# Fitting a minibinder to a PilZ domain

The target, a PilZ domain-containing protein from Acidobacteriota, poses a problem of mixed chemistry. Its binding site spreads over strands and loops where acidic, basic and small polar side chains lie among a few hydrophobic ones. A binder has to cover that surface while accommodating charges of both signs.

Target sequence: MSERKIRAYVDIPTHLGPDVTMNQTITNISLSGCLVITGTQLNVGSTLSLSIPVSGGKLLRLKGRVVREHRQDGYGIGFEEMPDKDRRELALLIAETDERELT

Starting binder, 90 residues: QTLAERIKATLRQDIRGIRSGNFDALLPPPGPGEEDDPNEPPAERKRRGLLAALARGKALKRLAENSGVLSPEIQALLDEHFRAVREAAA

In silico complex, binder last:
């Protein structure tokens, strides 16, 4: 068994709550946070919800805080404490990410 | 800056990093408690940088499409960005 994957590079559409109806994409994700690309200006320090599609047509809803800006179109989000069920679902998403697209 | 100008700036920045071999510039900053591994082989850092750039390119394409700002110039930058990733990964 190789090293545990810590961060997955993904292309996951998401909705940022509560008021955001925008075109947002998670580009990488870990158990502690993610990076989102959005056209919306977010405030560092603010809290928000992320809705992440998972298998079965369901949404995994996480709470996070904007911890930094990244370039002109991205934000780092730190996840707040989550129920163990949600943490396990997130770990499964990370483990199942296919990174073969470079090959 | 308009949304279109921000997208172009990010794509140009990524293309420069890829073409100059500055793969560290492609990586997002580490999150809290996610310190860089000083023993990570350079080839793995290059791979992670290219994966980050690929994901960002796909996200910017979706953003441009869904926001109605996809133009011939942005399309050309996206094409060059993805080509740069492929060529660097080969």
């Amino acid at each position: 068994m190789s090293e545990r994957k810590i961060r997955a590079y993904v292309d996951i559409p998401t909705h940022l709550g509560p008021d955001v109806t925008m075109n947002q994409t998670i580009t990488n994700i870990s158990l502690s946070g993610c990076l989102v690309i959005t056209g919306t200006q977010l405030n560092v320090g603010s809290t928000l919800s992320l809705s992440i599609p998972v298998s079965g047509g369901k949404l995994l809803r996480l709470k996070g805080r904007v911890v930094r800006e990244h370039r002109q179109d991205g934000y780092g989000i730190g996840f707040e404490e989550m129920p163990d069920k949600d943490r396990r679902e997130l770990a499964l998403l990370i483990a199942e990410t296919d990174e073969r697209e470079l090959t | 800056q308009t949304l279109a100008e921000r997208i172009k700036a990010t794509l140009r920045q990524d293309i420069r990093g890829i073409r100059s071999g500055n793969f560290d510039a492609l990586l997002p900053p580490p999150g809290p408690g996610e310190e860089d591994d000083p023993n990570e082989p350079p080839a793995e850092r290059k791979r992670r940088g290219l994966l980050a750039a690929l994901a960002r390119g796909k996200a910017l394409k979706r953003l441009a499409e869904n926001s109605g700002v996809l133009s011939p110039e942005i399309q050309a930058l996206l094409d060059e960005h993805f080509r740069a990733v492929r060529e660097a990964a080969a």

The binder meets the site mainly through its first two helices and the loop between them. Every structure and outcome here is computed, and none comes from an experiment. Replacements always refer to binder residues and are made on the best design so far.

## R6M, T10D and G57A

In helix 1, R6 hydrogen-bonds to the backbone of target G39 and Q72, and T10 to target D73. G57, in helix 2, has no steady contact. With all three replaced, predicted binding improves, and this becomes the best design so far.

M6 rests against target Q72 and D73, while D10 meets R71, though near the like charge of D73. A57 makes no lasting contact but may stabilize its helix. This comparison cannot divide the credit.

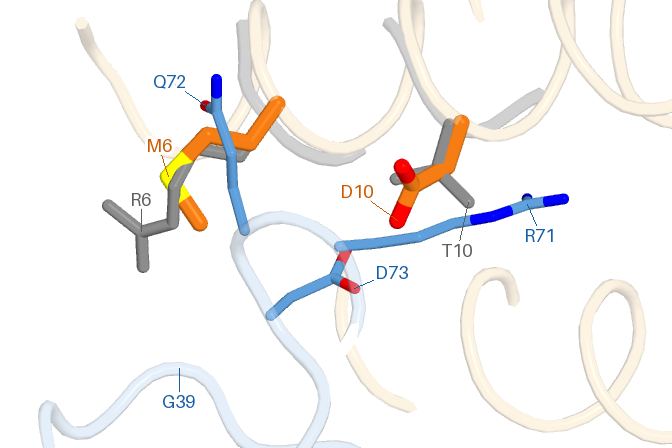
R6M and T10D beside target G39, R71, Q72 and D73, with old side chains gray, new ones orange and target residues blue. Dashes in these pictures mark polar contacts in a single prediction; the discussion ignores those that don't recur across predictions.

## L50W

L50, in helix 2, lies against target L102. The expectation is that tryptophan leaves binding about the same, so leucine stays.

W50 finds no steady partner, while binder A55 picks up L102. The leucine's contact appears dispensable.

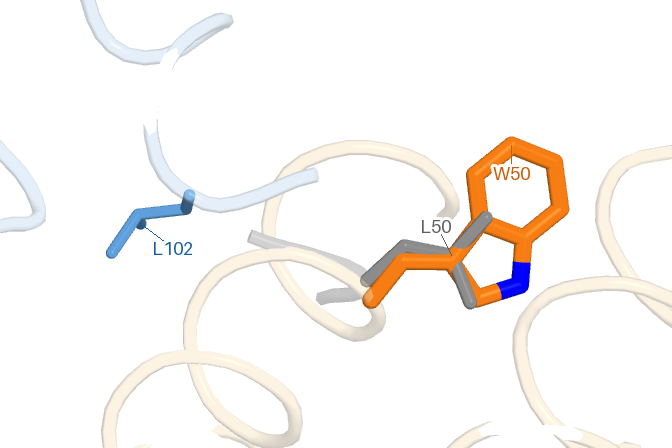
L50W with target L102.

## L3F, E34A and A52G

L3 in helix 1 grazes target G39, and A52 in helix 2 touches target Y9. Loop residue E34 touches target I6, forms a salt bridge with R7 and hydrogen-bonds to S30 and S32. Between this variant and the best design so far, the prediction favors neither, and none of the replacements is kept.

F3 settles against G39, while A34 and G52 only brush R7 and Y9. Either the lost contacts matter little or gains elsewhere offset them.

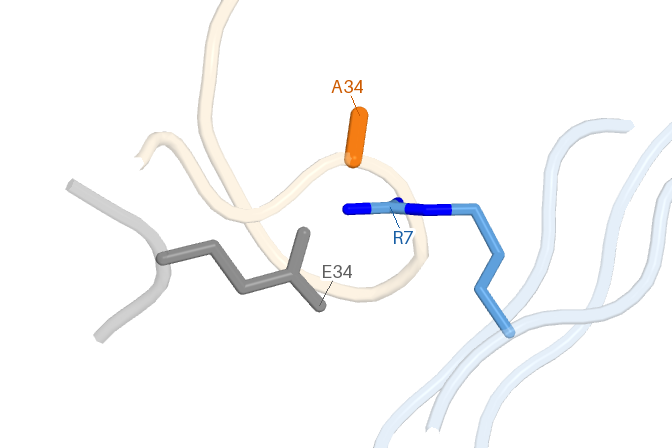
E34A near target R7, with the old binder laid onto the new pose.

## A55M

A55, in helix 2, touches target T27. With methionine here, modelled binding gets stronger, and the replacement is carried forward.

M55 retains T27 and also reaches target Y9, V10 and D11. Its long, flexible, uncharged side chain probably fills space that alanine leaves empty.

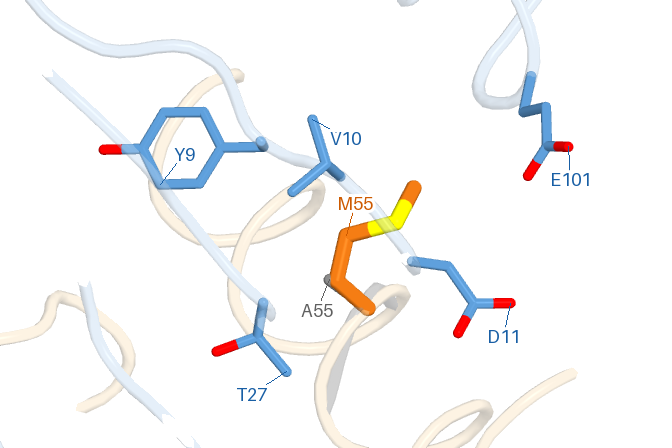
A55M among target Y9, V10, D11, T27 and E101.

## R47W

R47, in helix 2, forms a salt bridge with target E99 and hydrogen-bonds to its backbone. Tryptophan is expected to weaken binding greatly, so arginine stays.

The variant has no reliable docked arrangement, so its contacts cannot be read. Lost charge pairing and added bulk are both possible causes.

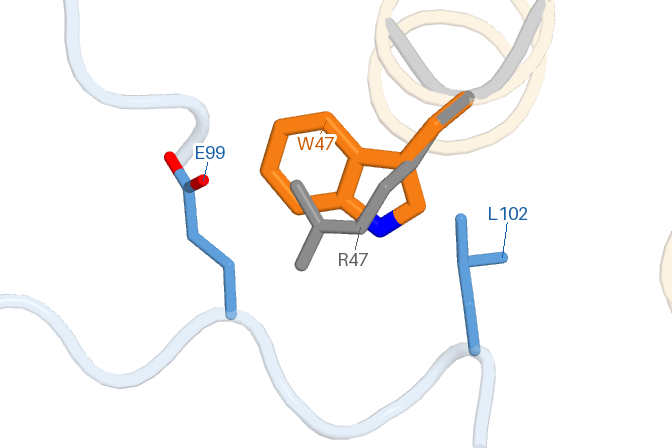
R47W near target E99 and L102, with the variant laid onto the earlier design's pose.

## R48I

R48, next along the helix, lies against target Y9 and hydrogen-bonds to it. Neither isoleucine nor arginine emerges as the better predicted binder, and R48 remains.

I48 still covers the tyrosine, which suggests that nonpolar contact can serve here without the hydrogen bond.

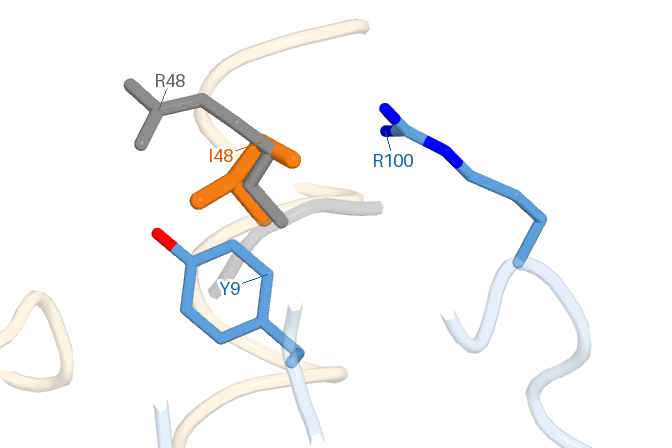
R48I with target Y9 and R100.

## L51Y

L51, in helix 2, nestles among target Y9, E99 and L102. When it becomes tyrosine, computed binding gets worse, so leucine is retained.

Y51 keeps Y9 and L102 but loses E99. Binder M55 also leaves target T27, and binder K58 loses its salt bridge with target E101. The larger, rigid ring may disturb how the helix sits.

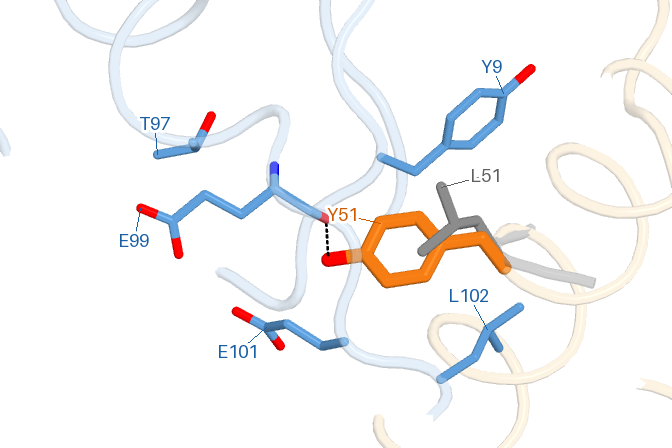
L51Y among target Y9, T97, E99, E101 and L102.

## M55R

M55 spans target Y9, V10, D11 and T27. The prediction is that arginine weakens binding, and methionine stays.

R55 forms salt bridges with target D11 and E101 and hydrogen-bonds to the backbone of Y9 and D98, but loses T27. These bonds may not repay the cost of stripping water from a charge, especially with binder K58 and R62 already beside those acids. More polar contacts need not make a better design.

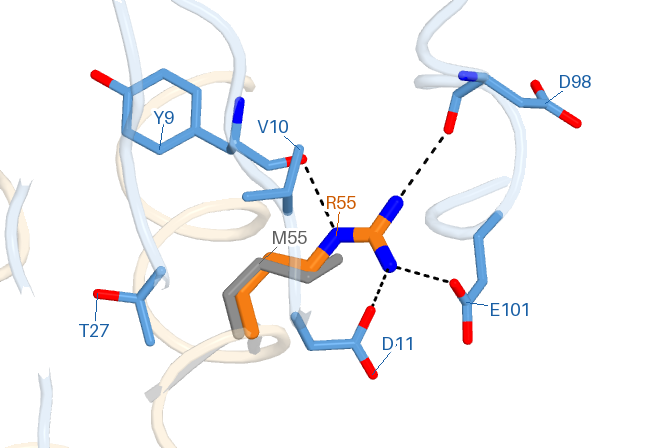
M55R among target Y9, V10, D11, T27, D98 and E101.

## R47A

Here R47, the partner of target E99, becomes alanine. Of the two, the best design so far is by far the better predicted binder and is kept.

Again, no dependable complex emerges. Since a small side chain fares as poorly as a large one, the likely cause is the loss of arginine's hold on E99.

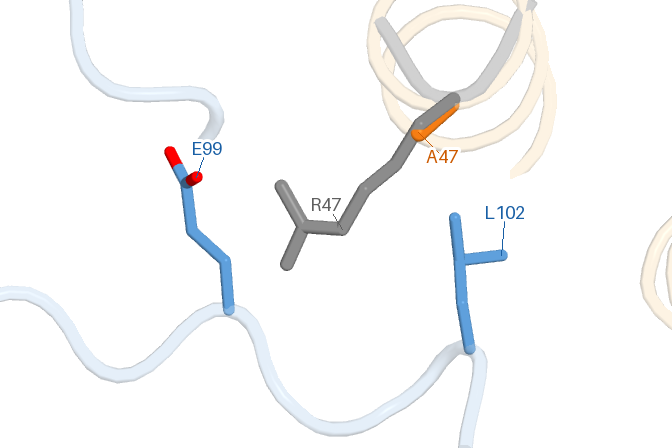
R47A near target E99 and L102, with the variant laid onto the earlier design's pose.

## M6R

M6 rests on target Q72 and D73, and this replacement restores the starting residue. Predicted binding improves, making this the best design so far.

R6 keeps Q72 and forms a salt bridge with D73, while binder D10 gains a hydrogen bond to the D73 backbone. A positive charge plausibly eases the closeness of these two aspartates. The first design's gain therefore probably comes from T10D, G57A or both.

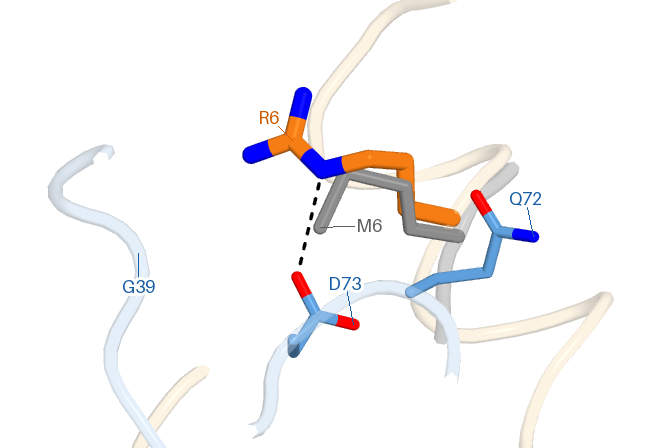
M6R beside target G39, Q72 and D73.

## D10F

D10 touches target Q72 and hydrogen-bonds to the backbone of Q72 and D73, close to the latter's negative charge. Phenylalanine is expected to weaken binding, so aspartate stays.

F10 lies against target R71 and Q72 without those hydrogen bonds, and binder Q13 and L60 lose their contacts with this loop. Small polar groups seem to suit it better than a ring, even at the price of some repulsion.

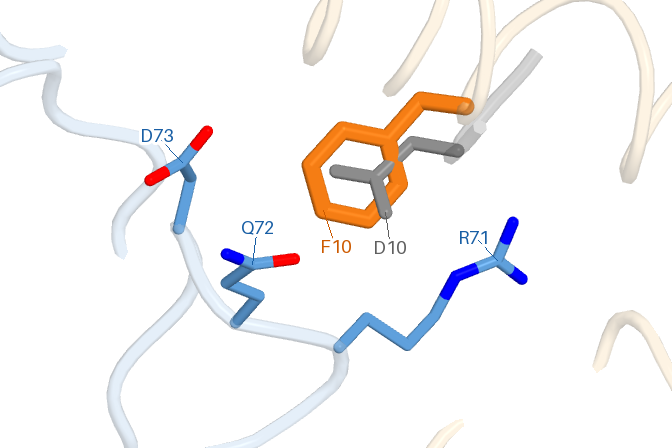
D10F with target R71, Q72 and D73.

## E35L, R47K and L50F

Loop residue E35 has no steady partner, R47 holds target E99, and L50 touches target L102. Set against this variant, the best design so far binds better in the prediction, so all three replacements are dropped.

None of the new side chains makes lasting contact, and binder L51 loses E99 and L102. Given the other results at position 47, R47K is the main suspect: lysine keeps the charge but lacks arginine's broad hydrogen-bonding group. Its effect is not isolated, however.

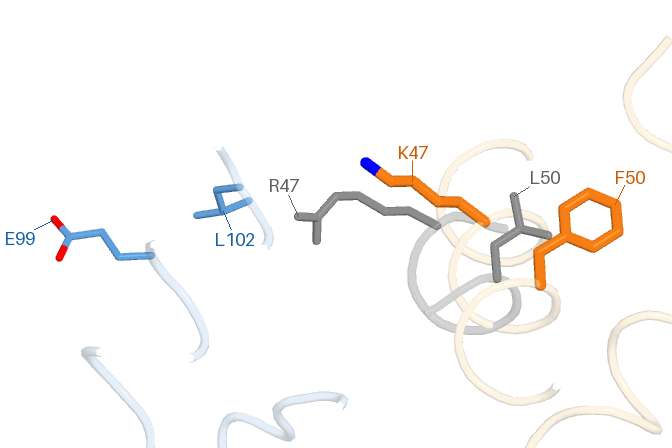
R47K and L50F with target E99 and L102.

## D36E

D36, in the binder's loop, makes no steady contact. With glutamate, modelled binding stays about where it was, and aspartate is kept.

E36 also finds no partner, as might be expected from slightly lengthening an acid away from the interface.

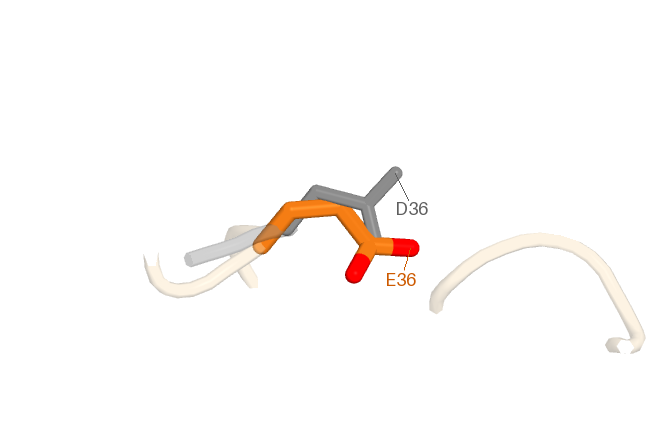
D36E, with no target residue close enough to be drawn.

## L60F

L60, in helix 2, touches target D73. Phenylalanine is predicted to leave binding essentially unchanged, so leucine remains.

F60 contacts target I37 instead, while binder D10 trades its hydrogen bonds to the target backbone for a salt bridge with target R71. These exchanges may roughly cancel.

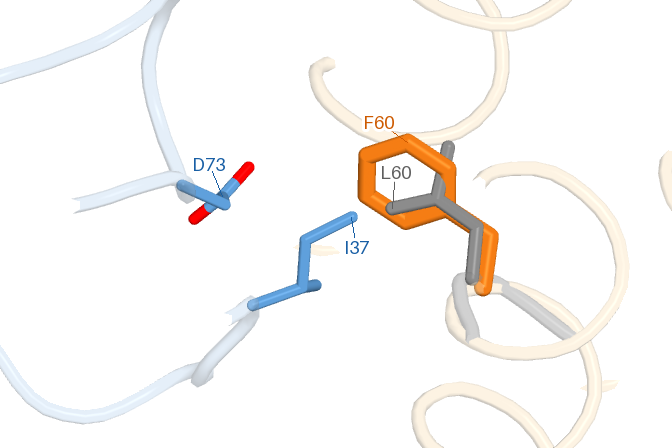
L60F with target I37 and D73.

## R62E

R62, in helix 2, forms a salt bridge with target D11, lies against P13 and hydrogen-bonds to T25. The prediction strongly prefers the best design so far to the glutamate variant, which is discarded.

E62 keeps T25 but pairs with target K5 and R7, and binder E34, R47 and R48 all lose polar contacts. Placing an acid by D11 probably forces a broad rearrangement that the new salt bridges cannot compensate for.

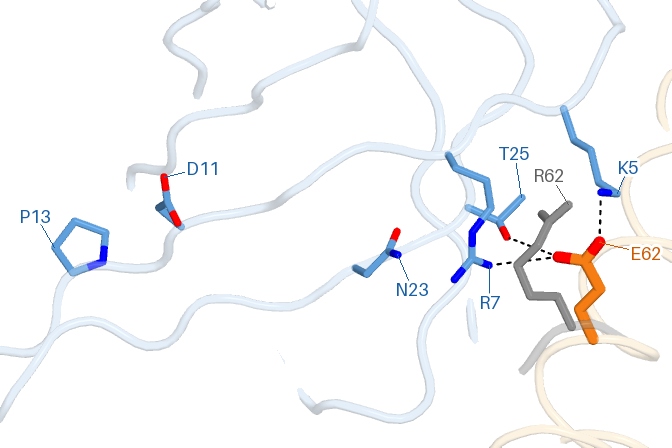
R62E with target K5, R7, D11, P13, N23 and T25.

## A59N

A59, in helix 2, sits against target T25 and I37. When asparagine takes its place, computed binding gets worse, so alanine stays.

N59 hydrogen-bonds to target D11, T25 and the V10 backbone, but binder M55 loses D11 and the binder's loop loses backbone hydrogen bonds. The amide may crowd a close fit, and asparagine also favors helices less than alanine does.

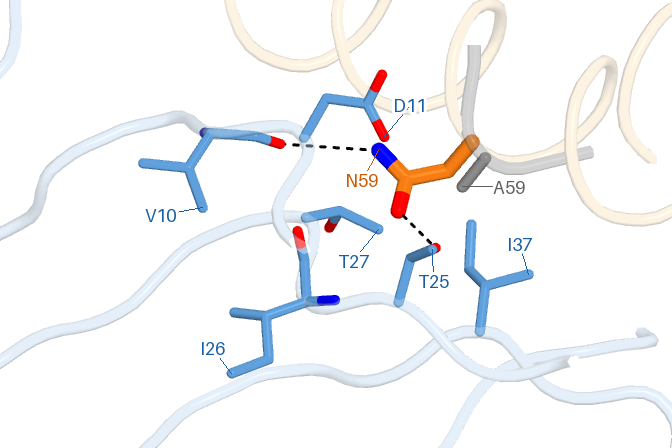
A59N among target V10, D11, T25, I26, T27 and I37.

## P30Q

Loop residue P30 hydrogen-bonds through its backbone to target R68. Glutamine is expected to make little difference to binding, and proline is kept.

Q30 only skims R68, suggesting that this hydrogen bond contributes little.

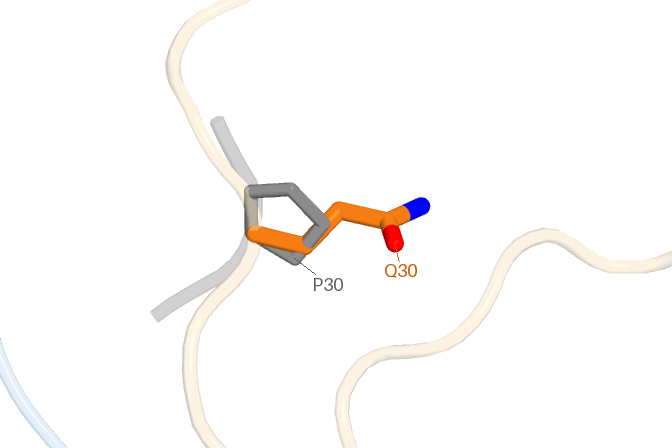
P30Q, with no target residue near enough to be shown.

## The resulting design

The best design overall is the one reached with M6R. It differs from the start by T10D, A55M and G57A, and is predicted to bind far better, with a confidently modelled interface.

Final binder: QTLAERIKADLRQDIRGIRSGNFDALLPPPGPGEEDDPNEPPAERKRRGLLAALMRAKALKRLAENSGVLSPEIQALLDEHFRAVREAAA

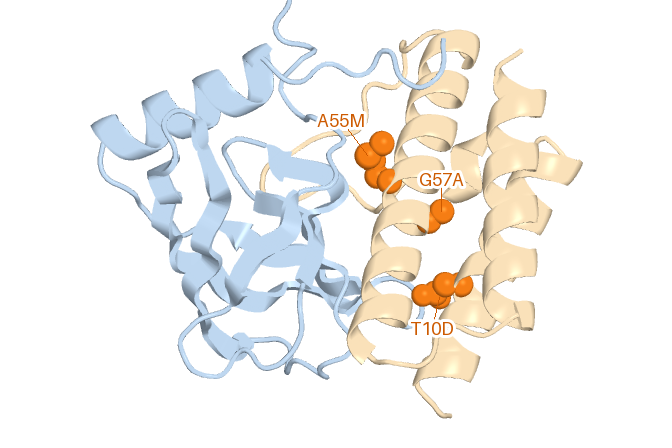
The final complex, with the target pale blue, the binder pale orange and side chains that differ from the start as orange spheres.

## What this target wants from a binder

The predictions favor an interface carried by helix 2, with arginine at binder position 47 for target E99 and at 62 for target D11. Between them, they favor leucine at 51 against target Y9 and L102, a long uncharged methionine at 55 across target Y9, V10, D11 and T27, and a small alanine at 59 over target T25 and I37. In helix 1, arginine at 6 and a small hydrogen-bonding residue at 10, here aspartate, suit the target loop from R71 to D73.

Binder positions 30, 36, 48, 50 and 60 tolerate the replacements tried singly, without predicted gain. The predictions argue most strongly against removing arginine at 47 or reversing the charge at 62. They also disfavor aromatic rings at 10 and 51, arginine at 55 and asparagine at 59, even where these offer new contacts.